# Side-chain requirements of a minibinder for a bacterial nucleotidyl transferase domain

The binder covers a chemically mixed surface on its target, a bacterial polymerase nucleotidyl transferase domain-containing protein. Helical and strand residues form a patch of aromatic and aliphatic side chains, accompanied by acidic groups, arginines and hydroxyl groups that offer polar partners. The binder is a helical miniprotein of 81 residues that meets this surface mainly through its first and fourth helices.

Target sequence: MIPPFDSDGHLPPGLHLSDWIEFHERFCIFTHSDCRLQLCHQIERMIEEARASNIVERLIFGGSFVTSKSEPNDFDCVIVLSPGIDYERLQPFQRWVADTREASRRYRGDVFVARANQETLSIYLDFFARNRDGKQVGLIEVTI

Starting binder sequence: MKKEKLLKIGEEFASGDEVIYSAFKKAFEEYEEEKLSGEEFIDNFVELFKEAMESGELPNNSQYKTLVKVIPKALRLVLEQ

Backbone model:
């Protein structure tokens, strides 16, 4: 469940679990923002293709997209891959979500790929859990 | 042990990007062969990464500007253990 924004328009610190319907209602439906609708079309496509890939374990969103900002420039997402993947045998549709360059180009967002390694994921989450001013802010995990 | 952790970090953060991995490996090999400090290693990697963004071998965008901040942080945490 996604908590209310604080007085600065940020999520309270922590990793908040959400489904797509709740995420869409909260971040995609803004009265004054067609850009959020376009970004959400790309996010929905990414979520669908991540599910179809069978190699994605978690999807975690941060940055200005998961704030009250009406016109974020893009979205930020960490794709967490399952353990035990043979990266040399990936199919093309799996590479869409496993390759940092391909994912960002395809979905037109800042997409970072964390292989199933606690250190890699922790570093990304710690980075996104602080805004430009150093304030601790919340992240959203969208269920797959 | 520390060497293995650094190599693992470099491979995992590159996430299949051969140019990132090449910059990492070059900096790492110099670090090992020349007995550089951890900070010299990180500075050399960052320089190679930035040169690749300026030359067009890597995208020069918000994503890669984030990567050039995140990867050194991960390396520094390992080196400070």
């Amino acid at each position: 469940m996604i908590p209310p924004f604080d007085s600065d328009g940020h999520l309270p610190p922590g990793l908040h679990l959400s489904d797509w319907i709740e995420f869409h209602e909260r971040f995609c439906i803004f009265t004054h923002s067609d850009c959020r609708l376009q970004l959400c079309h790309q996010i929905e496509r990414m979520i669908e293709e991540a599910r179809a890939s069978n190699i994605v374990e978690r999807l975690i969103f941060g940055g200005s997209f998961v704030t009250s900002k009406s016109e974020p420039n893009d979205f930020d997402c960490v794709i967490v891959l399952s353990p035990g993947i043979d990266y040399e045998r990936l199919q093309p549709f799996q590479r869409w979500v496993a390759d940092t360059r391909e994912a960002s180009r395809r979905y037109r967002g800042d997409v970072f790929v964390a292989r199933a390694n606690q250190e890699t994921l922790s570093i990304y989450l710690d980075f996104f859990a602080r805004n430009r001013d150093g304030k601790q802010v919340g992240l959203i995990e969208v269920t797959i | 042990m520390k060497k293995e952790k650094l190599l693992k970090i470099g491979e995992e953060f590159a996430s299949g990007d051969e140019v990132i991995y090449s910059a990492f490996k070059k900096a790492f090999e110099e670090y090992e062969e020349e007995k550089l400090s951890g900070e010299e290693f990180i500075d050399n990697f960052v320089e190679l990464f930035k040169e690749a963004m300026e030359s067009g071998e890597l995208p020069n965008n918000s994503q890669y500007k984030t990567l050039v901040k995140v990867i050194p942080k991960a390396l520094r945490l390992v080196l400070e253990q």

Each step introduces one or more mutations into the running best, initially the starting binder, and is judged against it. All structures and outcomes are computed rather than measured, so even a credible effect on binding remains a prediction.

## Step 1. Positions 12, 13, 17 and 64

The combination of p.Glu12Met, p.Phe13Leu, p.Asp17Glu and p.Tyr64Phe is predicted to bind far worse than the starting design. In the original helix 1, Glu12 hydrogen-bonds to target Asn117 and Thr120, while Phe13 rests against target Thr120, Ile123 and Tyr124. Target Arg101 forms a salt bridge with the binder's loop residue Asp17 and a hydrogen bond with Tyr64 of helix 4. The variant cannot be placed reliably on the target, and no single mutation can be blamed.

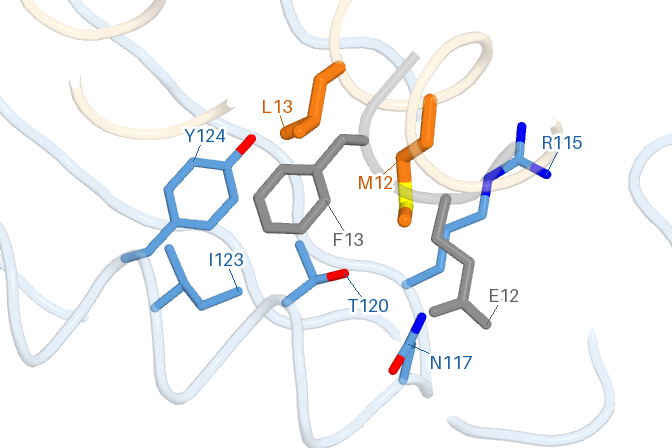
Mutations p.Glu12Met and p.Phe13Leu near target Asn117, Thr120, Ile123 and Tyr124, with old side chains in gray, new ones in orange and target residues in blue. Here and below, any dashes link polar atoms that lie close in one sampled model; the text goes by what most predictions agree on, which may be fewer bonds.

## Step 2. Positions 64, 66, 69 and 70

Introduced together in helix 4, p.Tyr64Gln, p.Thr66Tyr, p.Lys69Met and p.Val70Leu underperform severely in silico. Beforehand, binder Thr66, Lys69 and Val70 all lie against target Phe127, with Thr66 also reaching Phe112 and Val70 reaching Tyr124. Larger residues at 66 and 70 may crowd these rings, and the bond from position 64 to target Arg101 may be lost, but no dependable model of the complex emerges to check either idea. The starting design is kept.

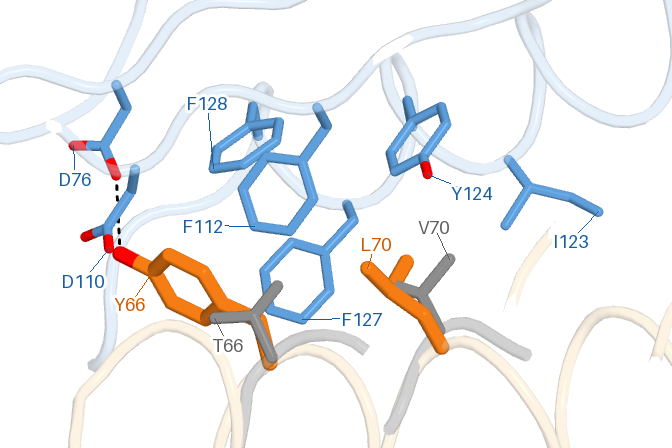
Mutations p.Thr66Tyr and p.Val70Leu beside target Phe112, Tyr124, Phe127 and Phe128.

## Step 3. Position 9

With p.Ile9Leu in helix 1, the design is predicted to bind better. Isoleucine only grazes target Glu119, whereas leucine also brushes Thr120 and Ile123. Moving the side-chain branch away from the backbone may improve the fit, and leucine generally suits a helix better. The mutation is carried forward.

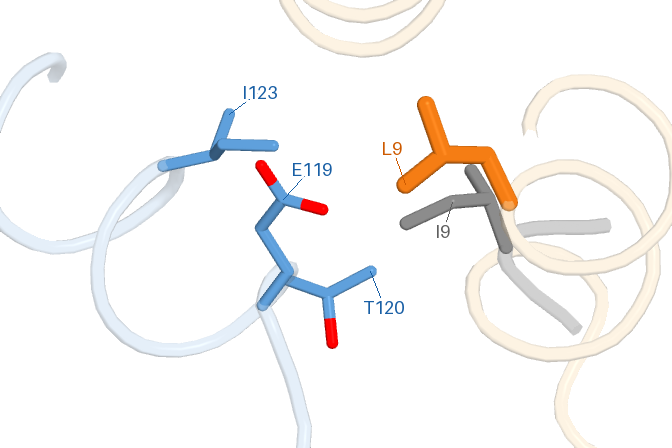
Mutation p.Ile9Leu with target Glu119, Thr120 and Ile123.

## Step 4. Position 62

The helix 4 mutation p.Ser62Tyr underperforms the running best by a wide margin in silico. Serine hydrogen-bonds to target Asp74 and Asp110, while tyrosine merely leans on Asp110. The neighbouring binder Gln63 gains a backbone hydrogen bond to Asp110 but loses its bond to the backbone of target Thr100. This acidic site appears to need a hydroxyl held close to the helix, and serine stays.

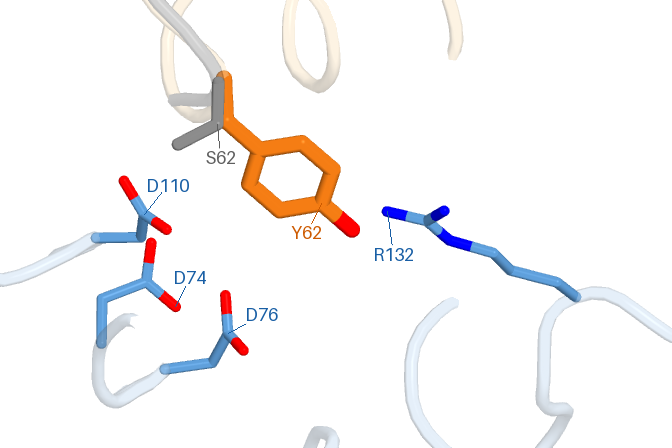
Mutation p.Ser62Tyr among target Asp74, Asp76, Asp110 and Arg132.

## Step 5. Position 70

Shortening a helix 4 side chain through p.Val70Ala gives a design predicted to bind much worse. Valine spans target Tyr124 and Phe127, but alanine reaches only Phe127. The missing methyl groups probably leave a gap against the aromatic patch. Valine is retained.

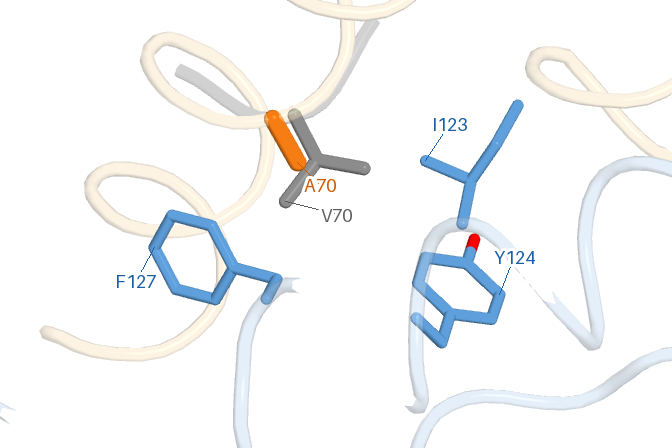
Mutation p.Val70Ala facing target Ile123, Tyr124 and Phe127.

## Step 6. Position 63

The p.Gln63Met variant, altered in helix 4, outperforms the running best in silico and replaces it. Glutamine hydrogen-bonds to target Ser104 and to the backbone of Thr100 and Val111, while lying against Asp110 and Phe112. Methionine gives up those bonds and nestles against Thr100, Asp110, Val111 and Phe112; elsewhere, binder Lys69 loses contact with target Phe127. A flexible chain that fills this site can apparently compensate for the lost hydrogen bonds.

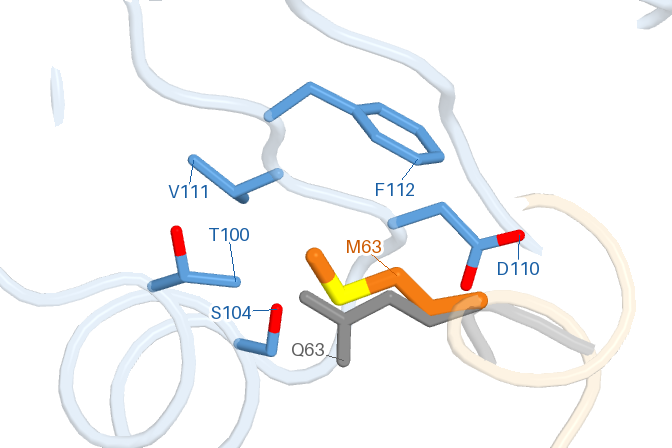
Mutation p.Gln63Met with target Thr100, Ser104, Asp110, Val111 and Phe112.

## Step 7. Position 74

Better binding is predicted for p.Ala74Gly, also in helix 4, and it joins the running best. Alanine sits against target Ile123, which glycine scarcely reaches, and binder Lys69 regains its contact with target Phe127. Glycine usually destabilizes a helix, so the gain is unexpected. Removing the methyl group might let the helix settle differently, although the contacts do not establish this.

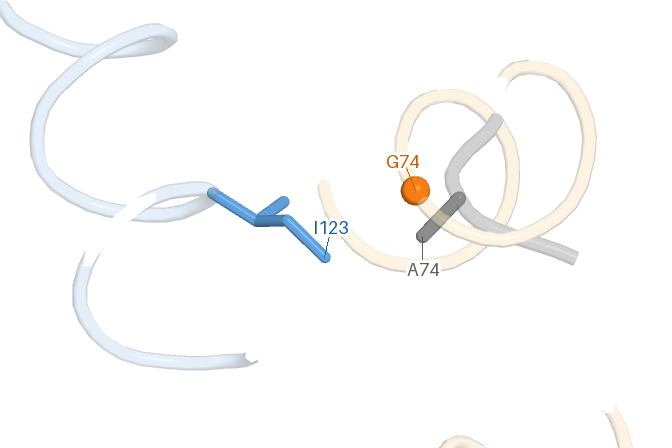
Mutation p.Ala74Gly next to target Ile123.

## Step 8. Position 5

In helix 1, p.Lys5Arg leaves predicted binding essentially unchanged. Lysine has no persistent partner on the target, whereas arginine forms a salt bridge with Glu119, against which binder Leu9 now also settles. An exposed ion pair often gains little over the same charges in water, which may explain the result. The mutation is not kept.

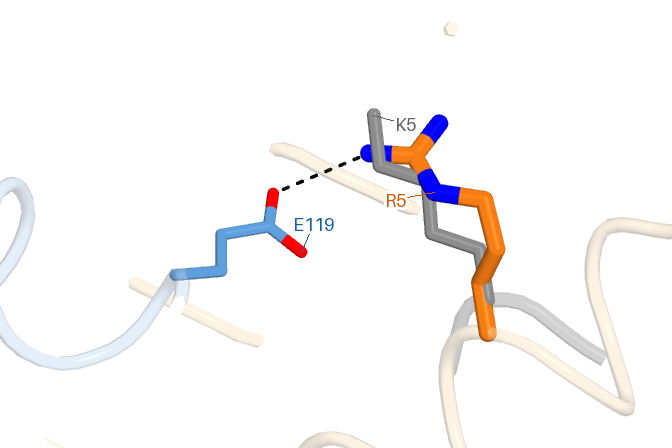
Mutation p.Lys5Arg and target Glu119.

## Step 9. Position 69

A design carrying p.Lys69Arg in helix 4 performs on a par with the running best in silico. Both side chains lie along target Phe127, but arginine also brings its positive charge near target Arg132. Any advantage against the ring may be offset by repulsion. The running best keeps lysine.

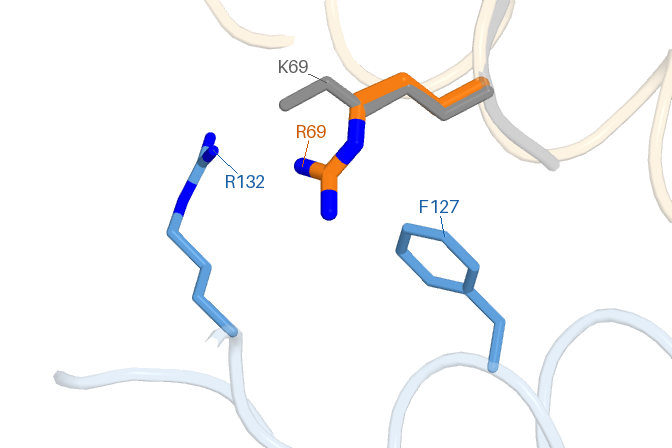
Mutation p.Lys69Arg with target Phe127 and Arg132.

## Step 10. Positions 12, 13, 64 and 69

Together, p.Glu12Asp, p.Phe13Arg, p.Tyr64Phe and p.Lys69Leu yield a variant predicted to bind far worse, and it is discarded. In the running best, Glu12 engages target Gln118 and the Glu119 backbone, Tyr64 bonds to target Arg101, and Lys69 meets target Phe127. Replacing binder Phe13 with a charged residue beside target Ile123 and Tyr124 is a plausible liability. However, the variant has no trustworthy bound arrangement, and its mutations cannot be separated.

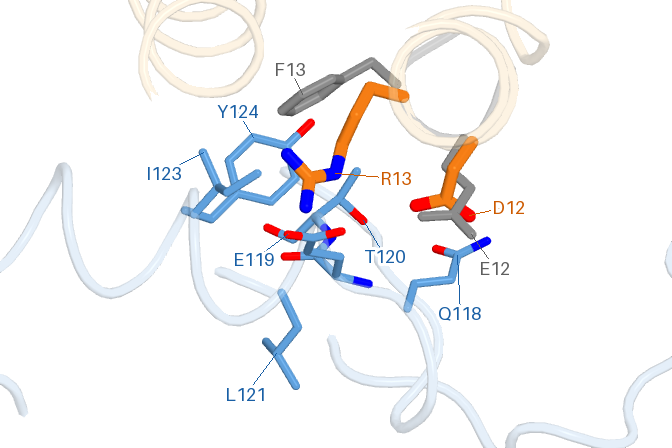
Mutations p.Phe13Arg and p.Glu12Asp, superimposed on the earlier design's pose, near target Gln118, Glu119, Thr120, Ile123 and Tyr124.

## Step 11. Position 73

Predicted binding holds about level with p.Lys73Phe in helix 4. Lysine at this stage only skims target Phe127, whereas phenylalanine covers Ile123, Asp126 and Phe127. Binder Leu9 and Pro59 gain packing against target Glu119 and Arg101, respectively, and binder Thr66 shifts from target Phe127 to Phe128. The backbone of binder Glu57 loses its hydrogen bond to Arg101. These gains and losses may cancel, and the variant is set aside.

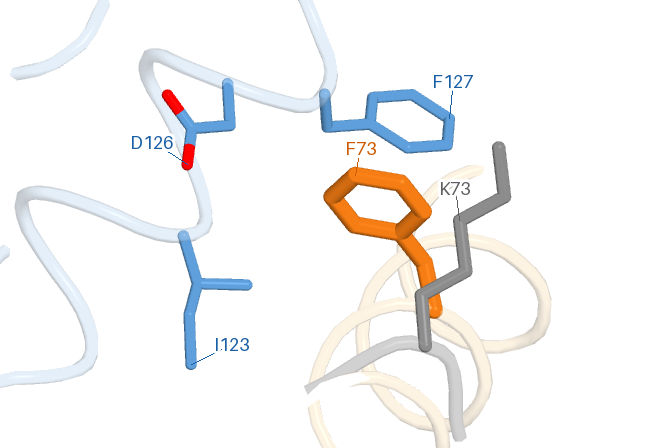
Mutation p.Lys73Phe alongside target Ile123, Asp126 and Phe127.

## Step 12. Position 67

The helix 4 variant p.Leu67Lys underperforms in silico. Leucine contacts the rings of target Phe112 and Tyr124. Lysine keeps the former contact and hydrogen-bonds to Tyr124, while binder Met63 loses its packing against target Thr100. The new bond probably does not repay the cost of placing a charge in hydrophobic surroundings, and leucine remains.

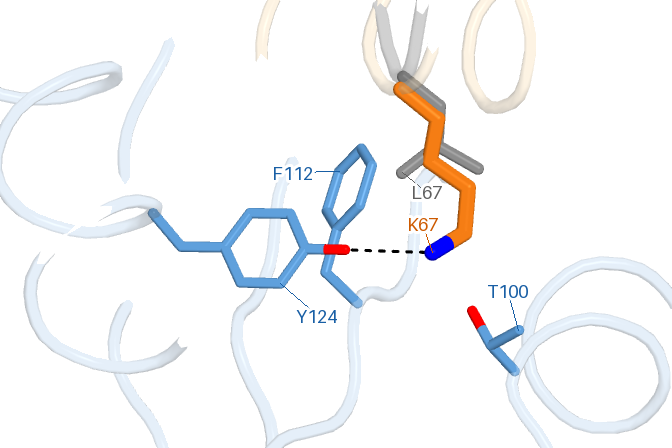
Mutation p.Leu67Lys with target Thr100, Phe112 and Tyr124.

## Step 13. Position 58

The loop mutation p.Leu58Phe makes no appreciable difference to predicted binding and is not adopted. Either side chain makes only glancing contact with target Arg101. That arginine gains a salt bridge with binder Glu18 and contact with Met63, but loses its bond to the binder's Glu57 backbone; Met63 also stops packing against target Asp110. The change seems to redistribute contacts without net benefit.

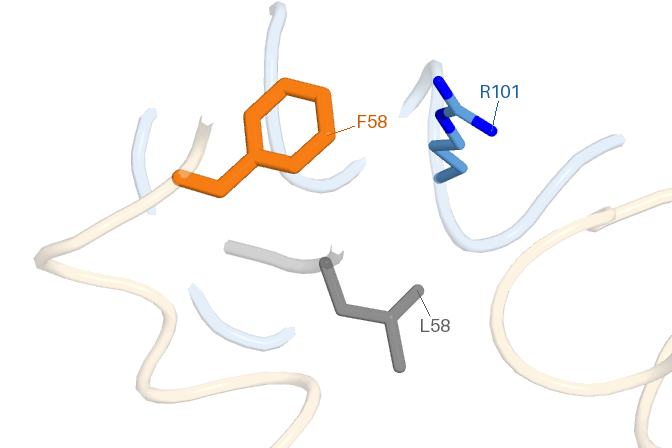
Mutation p.Leu58Phe near target Arg101, with the old binder superimposed on the new pose.

## Step 14. Positions 12, 13, 58 and 63

Far worse binding is predicted when p.Glu12Tyr, p.Phe13Val, p.Leu58Gln and p.Met63Tyr are combined. In the running best, Met63 fits among target Thr100, Ser104, Asp110, Val111 and Phe112, where a rigid ring may be hard to accommodate. Valine may also be too short to replace binder Phe13 against target Ile123 and Tyr124. Both explanations are conjectural, since the variant's placement is uncertain and positions 12 and 58 change too. None of these mutations is kept.

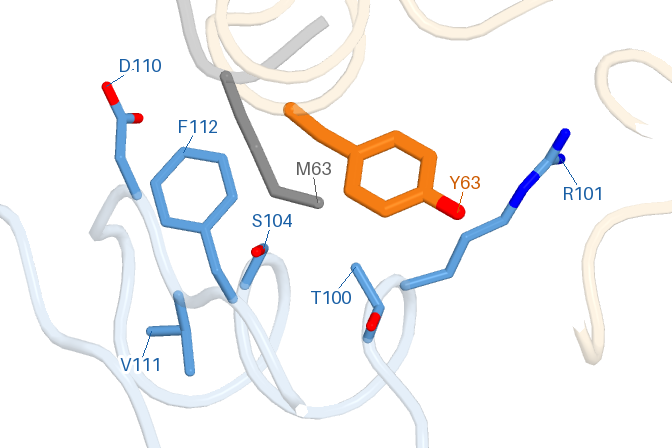
Mutation p.Met63Tyr, overlaid on the earlier design's pose, among target Thr100, Ser104, Asp110, Val111 and Phe112.

## Step 15. Positions 63, 69, 73 and 77

The helix 4 set p.Met63Arg, p.Lys69Arg, p.Lys73Phe and p.Leu77Lys outperforms the running best in silico and is carried forward whole. Arg63 preserves much of methionine's packing and its backbone bond to target Asp110, while adding hydrogen bonds to target Thr100, Ser104 and the Val111 backbone. Lys77 forms a salt bridge with target Asp126, where leucine has no lasting contact in the preceding design. Phe73 covers target Ile123, Asp126 and Phe127, and Arg69 lies against target Phe127 and, despite the like charge, Arg132.

Elsewhere, binder Thr66 moves from target Phe127 to Phe128, Leu67 loses contact with target Tyr124, and Glu57 loses its backbone bond to target Arg101. Because the mutations at 69 and 73 are each neutral alone, Arg63 and Lys77 are plausible contributors, but neither is isolated and the gain may depend on the combination.

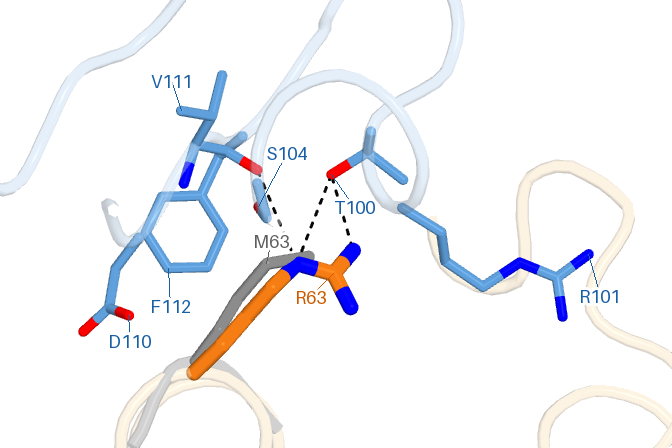
Mutation p.Met63Arg with target Thr100, Ser104, Asp110, Val111 and Phe112.

## Step 16. Position 5

Repeated on this new background, p.Lys5Arg roughly matches the running best in silico. Arginine lies against target Glu119 and forms a salt bridge with it, whereas lysine has no stable contact. As in step 8, the added ion pair brings no evident benefit, and lysine stays.

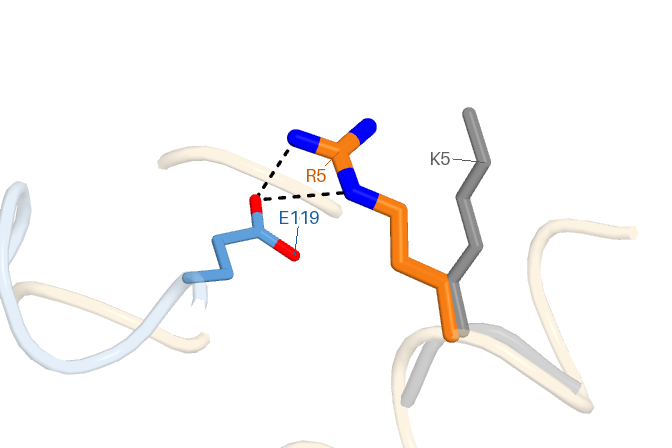
Mutation p.Lys5Arg beside target Glu119.

## The resulting design and the target's preferences

The best design overall is that of step 15, which is predicted to bind far better than the start and has a confidently modelled interface. Relative to the starting sequence, it carries p.Ile9Leu, p.Gln63Arg, p.Lys69Arg, p.Lys73Phe, p.Ala74Gly and p.Leu77Lys.

Final binder sequence: MKKEKLLKLGEEFASGDEVIYSAFKKAFEEYEEEKLSGEEFIDNFVELFKEAMESGELPNNSRYKTLVRVIPFGLRKVLEQ

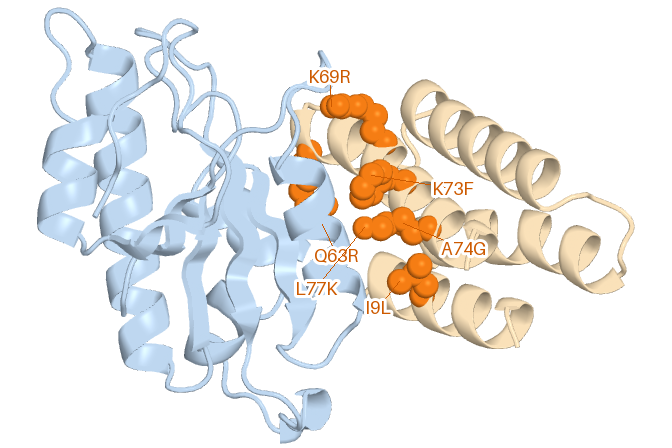
The whole final complex, with the target in pale blue, the binder in pale orange and side chains that differ from the start as orange spheres.

The predictions favor a hydrophobic binder face over target Phe112, Ile123, Tyr124, Phe127 and Phe128. Single mutations support Val70 and Leu67 in this role, while the case for Phe13 and Thr66 rests on contacts and combined changes. Nearby, leucine is preferred to isoleucine at binder position 9, and glycine to alanine at 74.

On the polar side, they favor a small hydroxyl at binder position 62 for target Asp74 and Asp110, and a long, flexible side chain at 63: methionine, or arginine in the company of Arg69, Phe73 and Lys77. Extra salt bridging from position 5 and a ring at 58 offer no clear gain. The changes to avoid are a bulky ring at 62, a charge at 67 and a shorter side chain at 70, along with multiple substitutions that replace Glu12 and Phe13 or enlarge Thr66 and Val70.